# A nanobody against a cupin domain protein

The target is a cupin domain-containing protein from Actinomycetota, possibly one domain of a longer chain. The binder is a 113-residue nanobody.

Target: MSDDRKMGAIASRVLFENERIRVWEMKLAPGERSDLHRHDHDYVMIQLDGDKVAADFEPDSQDVFGGADLGRVEGEVAFGNVIFAEKGGIETAINIGQKTFHEFVVELLD

Starting nanobody: DVQLQASGGGSVQAGGSLRLSCVASQNISGIHNLGWYRQVPGSQRERVALIYLESPVYAGSVEGRFTISRDNAKNSIYLQMNNLKPEDSAVYYCRALDFRDYWGQGTQVTVSS

A model of the two together, with the target as the first chain:
Amino acid sequence: MSDDRKMGAIASRVLFENERIRVWEMKLAPGERSDLHRHDHDYVMIQLDGDKVAADFEPDSQDVFGGADLGRVEGEVAFGNVIFAEKGGIETAINIGQKTFHEFVVELLD
Amino acid sequence: DVQLQASGGGSVQAGGSLRLSCVASQNISGIHNLGWYRQVPGSQRERVALIYLESPVYAGSVEGRFTISRDNAKNSIYLQMNNLKPEDSAVYYCRALDFRDYWGQGTQVTVSS
Repeated sequence: MSDDRKMGAIASRVLFENERIRVWEMKLAPGERSDLHRHDHDYVMIQLDGDKVAADFEPDSQDVFGGADLGRVEGEVAFGNVIFAEKGGIETAINIGQKTFHEFVVELLD
Repeated sequence: DVQLQASGGGSVQAGGSLRLSCVASQNISGIHNLGWYRQVPGSQRERVALIYLESPVYAGSVEGRFTISRDNAKNSIYLQMNNLKPEDSAVYYCRALDFRDYWGQGTQVTVSS
């Protein structure tokens, strides 16, 4: 069966791009979800504001555990958190907090 | 730089339990990707369990049997391994992944039938 899920952008808007990196802004109001998206590159998240965020991983995400179902992952947000993530996840980001969630996302293209 | 030291391995019969510990030389409270990996000789390291942000994530082969945890006050990561099987025999490595990749030296787990 074919995969008909519509994939969107990994974050809200592109701020900068060259051959080596793409920098995005992610901004989610309380309760807001990103598009469902696939991470085709390793990336770094740099958190600026918010209180709590989640990612809902699709069952067919490529994960770091060779087929383990990742489900929902949650975390506290703090200014200056820097989180490295490996490519392969298929996920929706969700602001599960009460403050606007704001971060930069840097994709590593090379 | 963060230094990681893994311990708690040993020999146990199938169905037994072990608790692995990994002590960091520096504060790990700001590290959001912490985990345990294992390697059988001649194979690549495989991921076993991970705390990503605040959520534990497990390989399917160990889910329900293993529990990962952290204690930031002790700069430590733990892996509680229950109902061990011979296929769990491996060298277990802890990992802390931020913008630098840190690995422990490993601890041997041997499960006999």

The site on the target takes in the strand segments V73–E76 and G80–F84, the loop around F65, and nearby E86. Both chains are numbered sequentially, with no antibody numbering scheme. All structures and binding effects here are computed, and however believable, none has been measured. Each variant is made from the parent, the best design so far, and compared with it.

## The CDR loops along the target strands

N33P+E54D ranks higher and becomes the parent. In CDR1, proline packs on target F84, which asparagine only grazed, and binder G30 and H32 gain backbone hydrogen bonds to target V82 and F84. Proline may hold the loop in a shape suited to this pairing. In CDR2, the shorter aspartate keeps the hydrogen bonds to the backbone of target E74 and E76 while avoiding a close approach to E76's negative charge. Either edit could account for the gain.

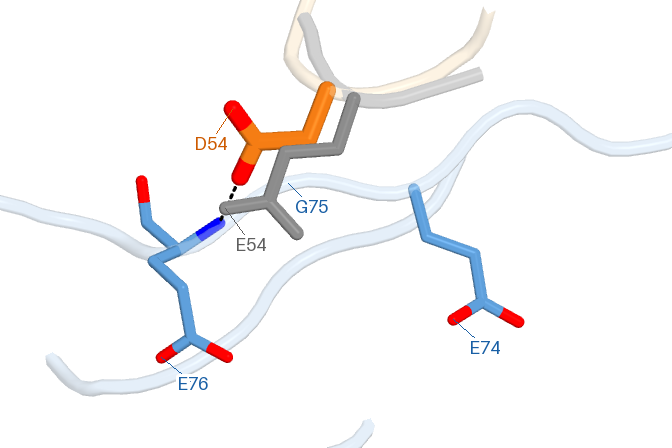
E54D beside target E74, G75 and E76, with the old side chain in gray, the new one in orange and target residues in blue. Throughout, dashed lines are the polar contacts of just the one model drawn; the description keeps to bonds found in a majority of the models.

I31Y+L97M+F99A ranks lower. Position 31 only brushes target V82 with either side chain, and methionine at 97 packs on target F84 as leucine does. Alanine at 99, however, gives up CDR3's aromatic contact with F84. Binder H32 also loses its backbone bond to target V82, and binder L53 leaves target I83. Reduced hydrophobic packing is a plausible cause, though no edit is isolated.

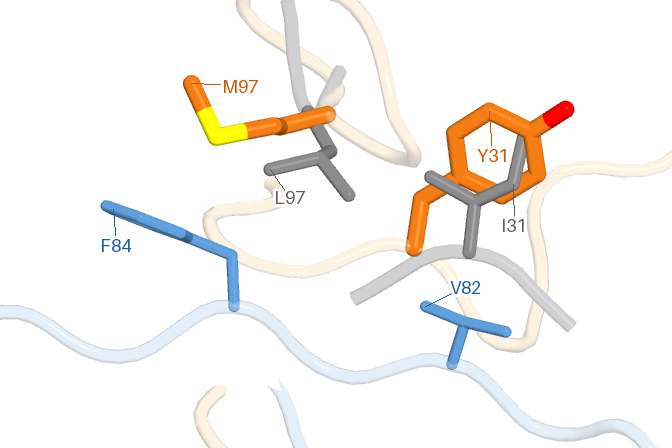
L97M and I31Y with target V82 and F84.

D54K is predicted to be very harmful. The parent's aspartate lies against target G75 and bonds to the backbone of E74 and E76, whereas the lysine variant has no reliably placed complex. A positive charge might seem attractive between two glutamates, but local backbone fit may matter more here than charge pairing.

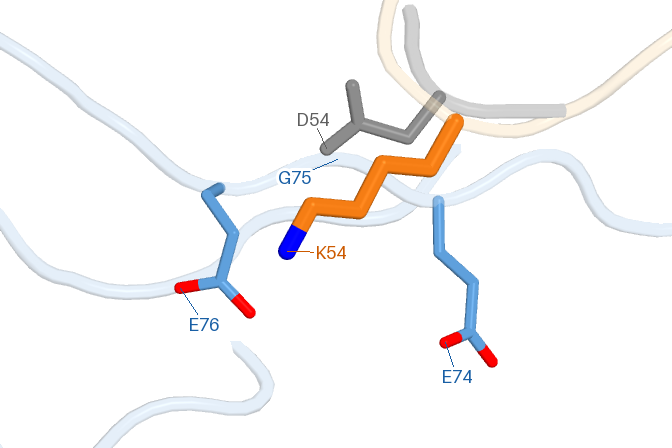
D54K laid onto the parent's pose, near target E74, G75 and E76.

With H32Y the design ranks higher, and the edit is kept. Tyrosine preserves this CDR1 position's backbone bonds to target V82 and F84 and its packing on I83, and adds packing on N81. The larger ring probably covers more of the strand's face while the main chain stays paired with its edge.

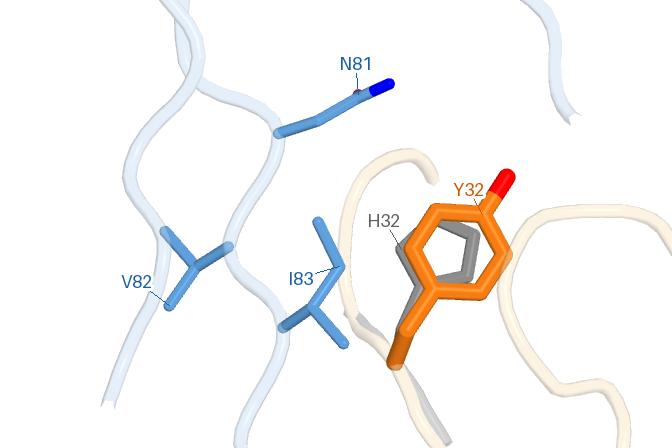
H32Y with target N81, V82 and I83.

Y52K+D54S ranks much lower. In the parent, CDR2's Y52 rests on target F57 and V73, and D54 bonds to the target backbone. The variant yields no trustworthy binding geometry, so its contacts are unknown. Putting a charge on that nonpolar patch is likely to be costly, but losing the aspartate may contribute too.

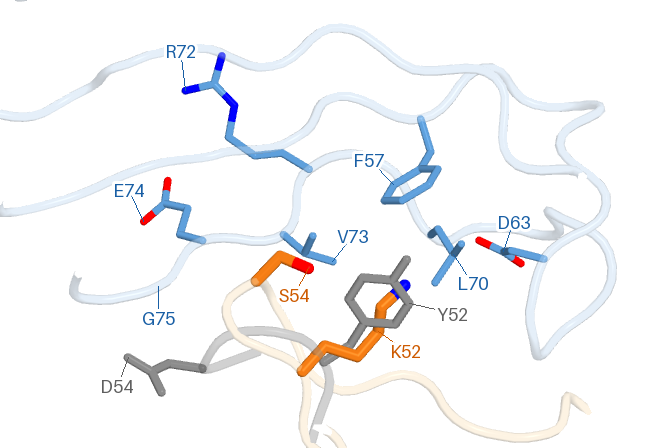
Y52K and D54S laid onto the parent's pose, with target residues including F57, V73, E74 and G75.

For L53H+S55V, the prediction is also very harmful. The parent's L53 packs across target V73, E74, G75 and I83, while its S55 touches V73 and hydrogen-bonds to the E74 backbone. The variant cannot be placed with confidence. Histidine is more polar than leucine and valine lacks serine's hydroxyl, so either could upset CDR2's fit along the strand.

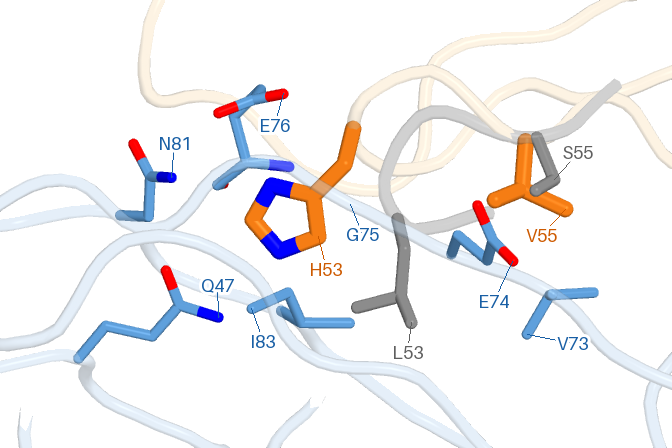
L53H and S55V laid onto the parent's pose, with target residues including V73, E74, G75 and I83.

Y32S+Y52I ranks lower. Serine at 32 still touches target I83, but loses the packing on N81 and the backbone bonds to V82 and F84. Isoleucine at 52 keeps target V73 and trades F57 for F65, while binder R47 picks up target G66. The weakened CDR1 pairing looks the likelier cause, although the two edits cannot be separated.

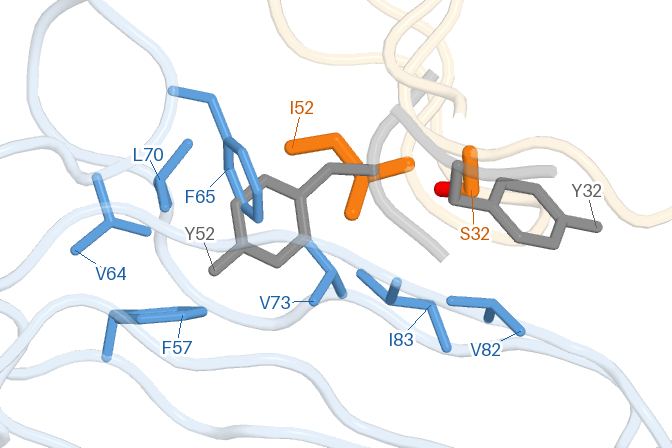
Y52I and Y32S with target residues including F57, F65, V73, V82 and I83.

Y32N, on its own, ranks far lower. Asparagine only skims target I83, F84 and A85, and the nanobody shifts. Binder G30 loses its backbone bond to target V82, and binder R47 and L53 come off target F65 and V73, respectively. Taken with the histidine, tyrosine and serine results, this suggests that a ring at 32 helps seat the loop, even though the key hydrogen bonds come from the main chain.

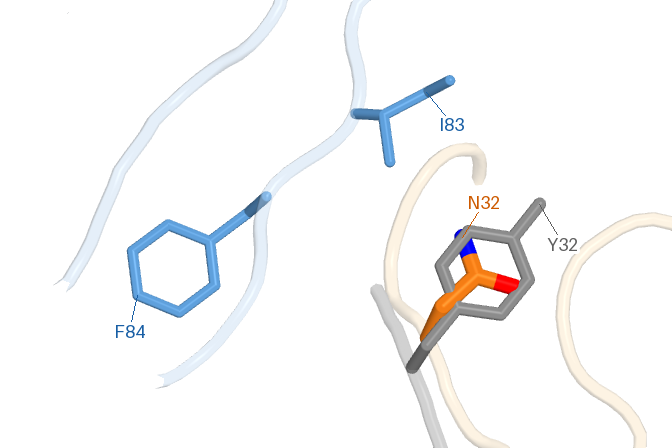
Y32N near target I83 and F84, with the parent laid onto the variant's pose.

## CDR3, CDR1 and the surface around target F84

D98G is predicted to be helpful and is carried forward. The CDR3 aspartate has no lasting contact with the target, and glycine makes only a faint one with F84, so the contacts do little to explain the gain. Removing a charged side chain near a hydrophobic surface, or allowing the loop a different bend, may be what matters.

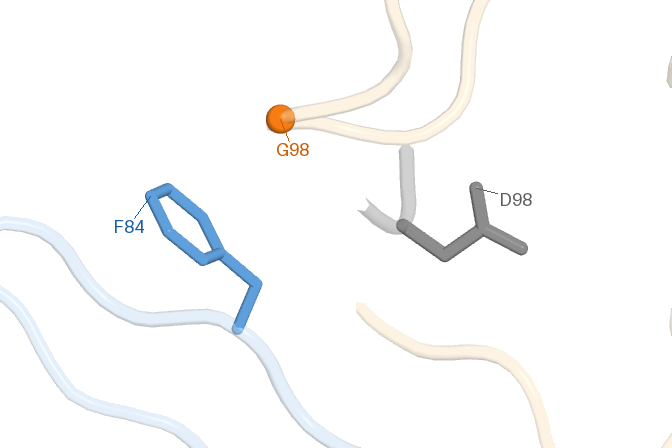
D98G near target F84, with the parent laid onto the variant's pose.

G30K+P56A+L97G ranks higher, and all three edits enter the parent. Lysine at 30 keeps the backbone bond to target V82, packs along G80 and N81, and hydrogen-bonds to the F79 backbone. Position 56 has no stable target contact before or after, and glycine at 97 gives up most of leucine's contact with target F84.

The nanobody also shifts. Its P33 now reaches target F65, and its framework residue Y37 bonds to the F65 backbone and packs on G66. Binder R47 loses its packing on target V64 and F65 and its salt bridge to E86. The lysine has the most visible new contacts, but the credit belongs to the combination.

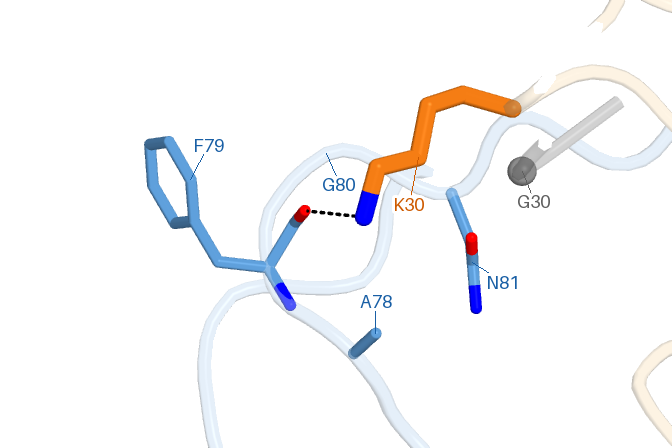
G30K with target A78, F79, G80 and N81.

G98M ranks much lower. The parent's glycine now lies lightly against target V44, V82, I83 and F84, while methionine holds no contact and the nanobody moves. Binder Y32 leaves target N81, and binder P33 and Y37 lose their contacts with target F65. Binder R47 regains its salt bridge to target E86, which does not compensate. Since glycine outranks both a charged and a hydrophobic residue here, small size or backbone freedom is probably what counts.

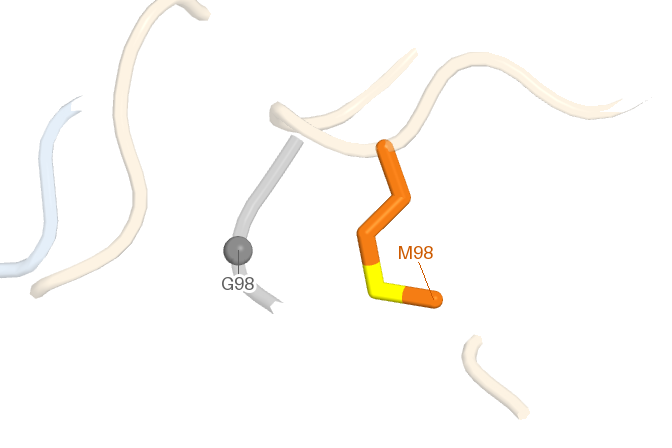
G98M with the parent laid onto the variant's pose and no target residue near enough to draw.

The pair P33G+G98H is predicted to be very harmful. Histidine at 98 does pack on target F84, but glycine at 33 loses F84 and scarcely reaches F65. In the shifted complex, binder K30 loses its bonds to target F79 and V82 and its packing on G80, while CDR2 gains contacts along target V73–G75. A looser CDR1 and a bulkier CDR3 could each be responsible.

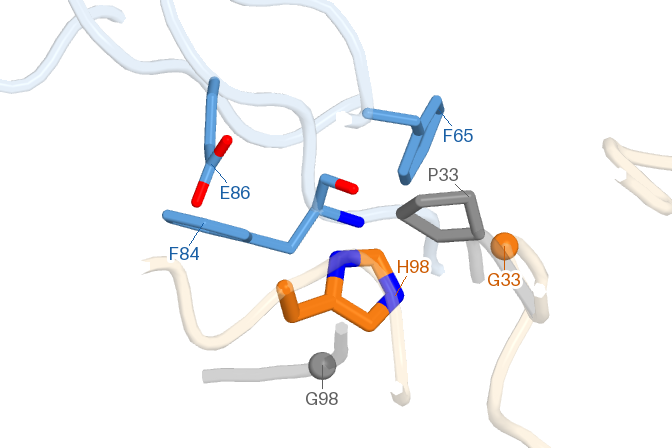
G98H and P33G with target F65, F84 and E86, the parent laid onto the variant's pose.

## CDR1, CDR2 and the target F65 loop

K30W+P33W+L50F ranks far lower. Tryptophan at 30 replaces lysine's hydrogen bonds and packing with a glancing contact on target V82. Tryptophan at 33 keeps target F65 but loses F84, and phenylalanine at 50 adds target L70 to its F65 contact. The nanobody shifts, and its Y32 loses both backbone bonds while gaining a hydrogen bond to target N81. Together, the larger rings appear to displace CDR1 from the strand edge.

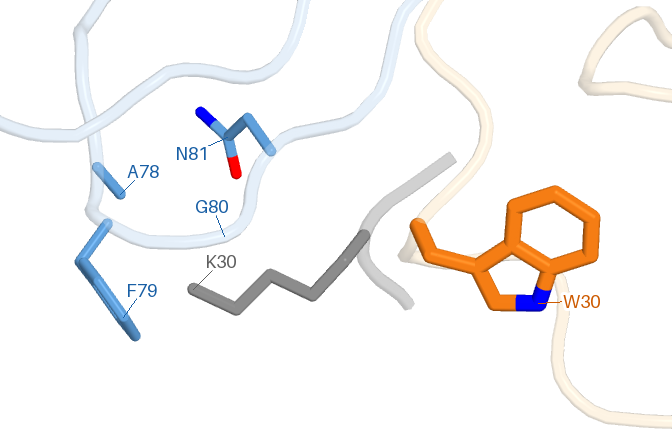
K30W with target A78, F79, G80 and N81.

The single edit P33F also ranks much lower. Proline contacts both target F65 and F84, whereas phenylalanine contacts only F65. The complex rearranges, and binder K30 again loses its hold on target F79, G80 and V82. A large hydrophobic side chain seems no substitute for proline's compact ring and constrained backbone.

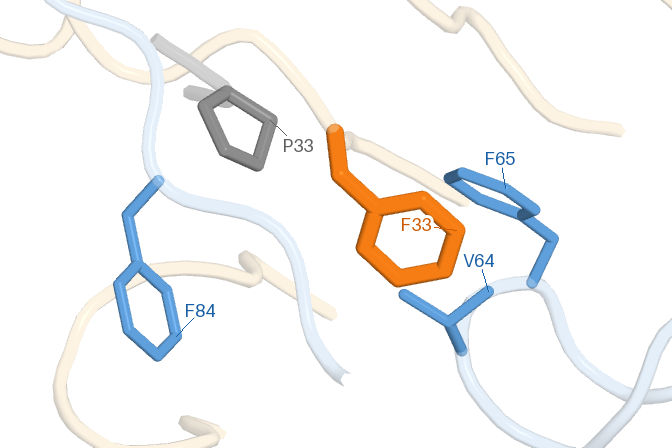
P33F with target V64, F65 and F84.

L50F alone is predicted to be very harmful. Both side chains pack on target F65, so the differences lie nearby. Binder Y37 loses its bond to the F65 backbone and its packing on G66, and binder R47 loses a salt bridge to target D63, although it gains packing on F65. The larger ring may change how the target loop settles against the framework.

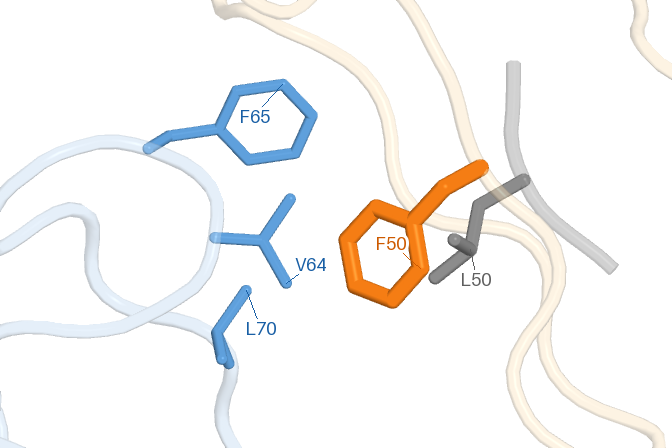
L50F with target V64, F65 and L70.

P33A+G98D ranks far lower. Alanine at 33 retains target F65 but not F84, and aspartate at 98 grazes only F84. The nanobody shifts, and its K30 loses the contacts with target F79, G80 and V82. Here, as in several other lower-ranked variants, binder D54 regains a backbone bond to target E74 without rescuing the design. The result fits the earlier preferences for proline at 33 and glycine at 98, without apportioning the loss.

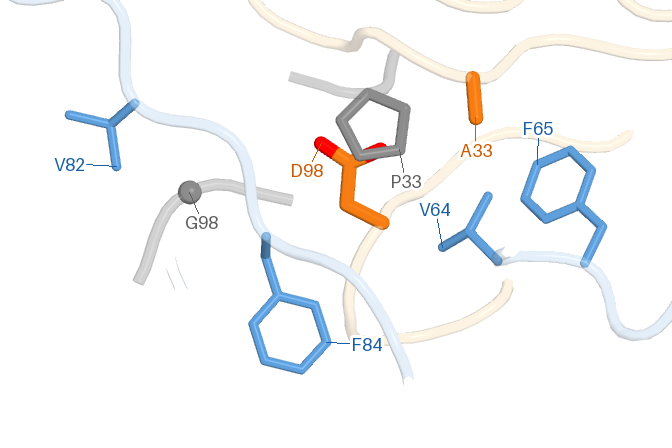
P33A and G98D with target V64, F65, V82 and F84.

## The interface as a whole

The best design carries G30K+H32Y+N33P+E54D+P56A+L97G+D98G. It ranks far higher than the starting nanobody, and its interface is predicted with confidence.

Best design: DVQLQASGGGSVQAGGSLRLSCVASQNISKIYPLGWYRQVPGSQRERVALIYLDSAVYAGSVEGRFTISRDNAKNSIYLQMNNLKPEDSAVYYCRAGGFRDYWGQGTQVTVSS

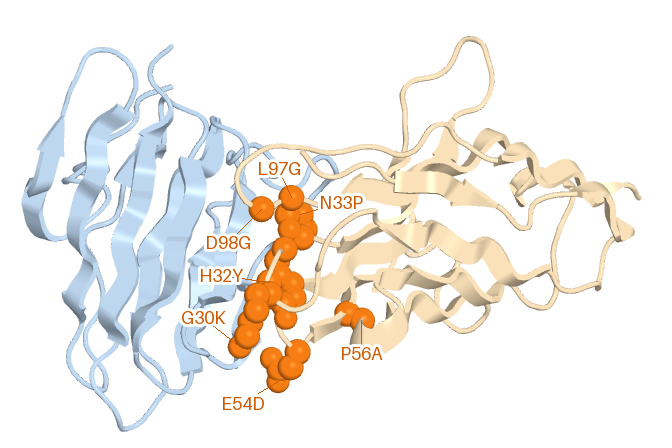
The whole complex, with the target in pale blue, the nanobody in pale orange and side chains that differ from the start as orange spheres.

The predictions favor a CDR1 whose backbone pairs with target V82 and F84. They support tyrosine at binder position 32 to cover target N81 and I83, and proline at 33 to contact both F65 and F84. Lysine at binder position 30 extends the contact to target F79, though it is never tested alone.

In CDR2, the favored arrangement has hydrophobic Y52 and L53 over the target's V73 and I83 patch, with short, polar D54 and S55 bonding to the backbone of target E76 and E74. Around target F65, it has leucine at binder position 50, leaving framework Y37 and R47 and CDR3's R95 to bond to the loop's backbone. Binder R47 and R95 also form salt bridges with target D63 and E86, respectively. In CDR3, the predictions favor glycine at 98, with F99 packing on target I46 and V82.

They argue against small polar residues at binder position 32, replacing the proline at 33, a larger ring at 50, and added bulk or charge at 98. Lysine at 54 is also disfavored, despite the acidic target residues beside it.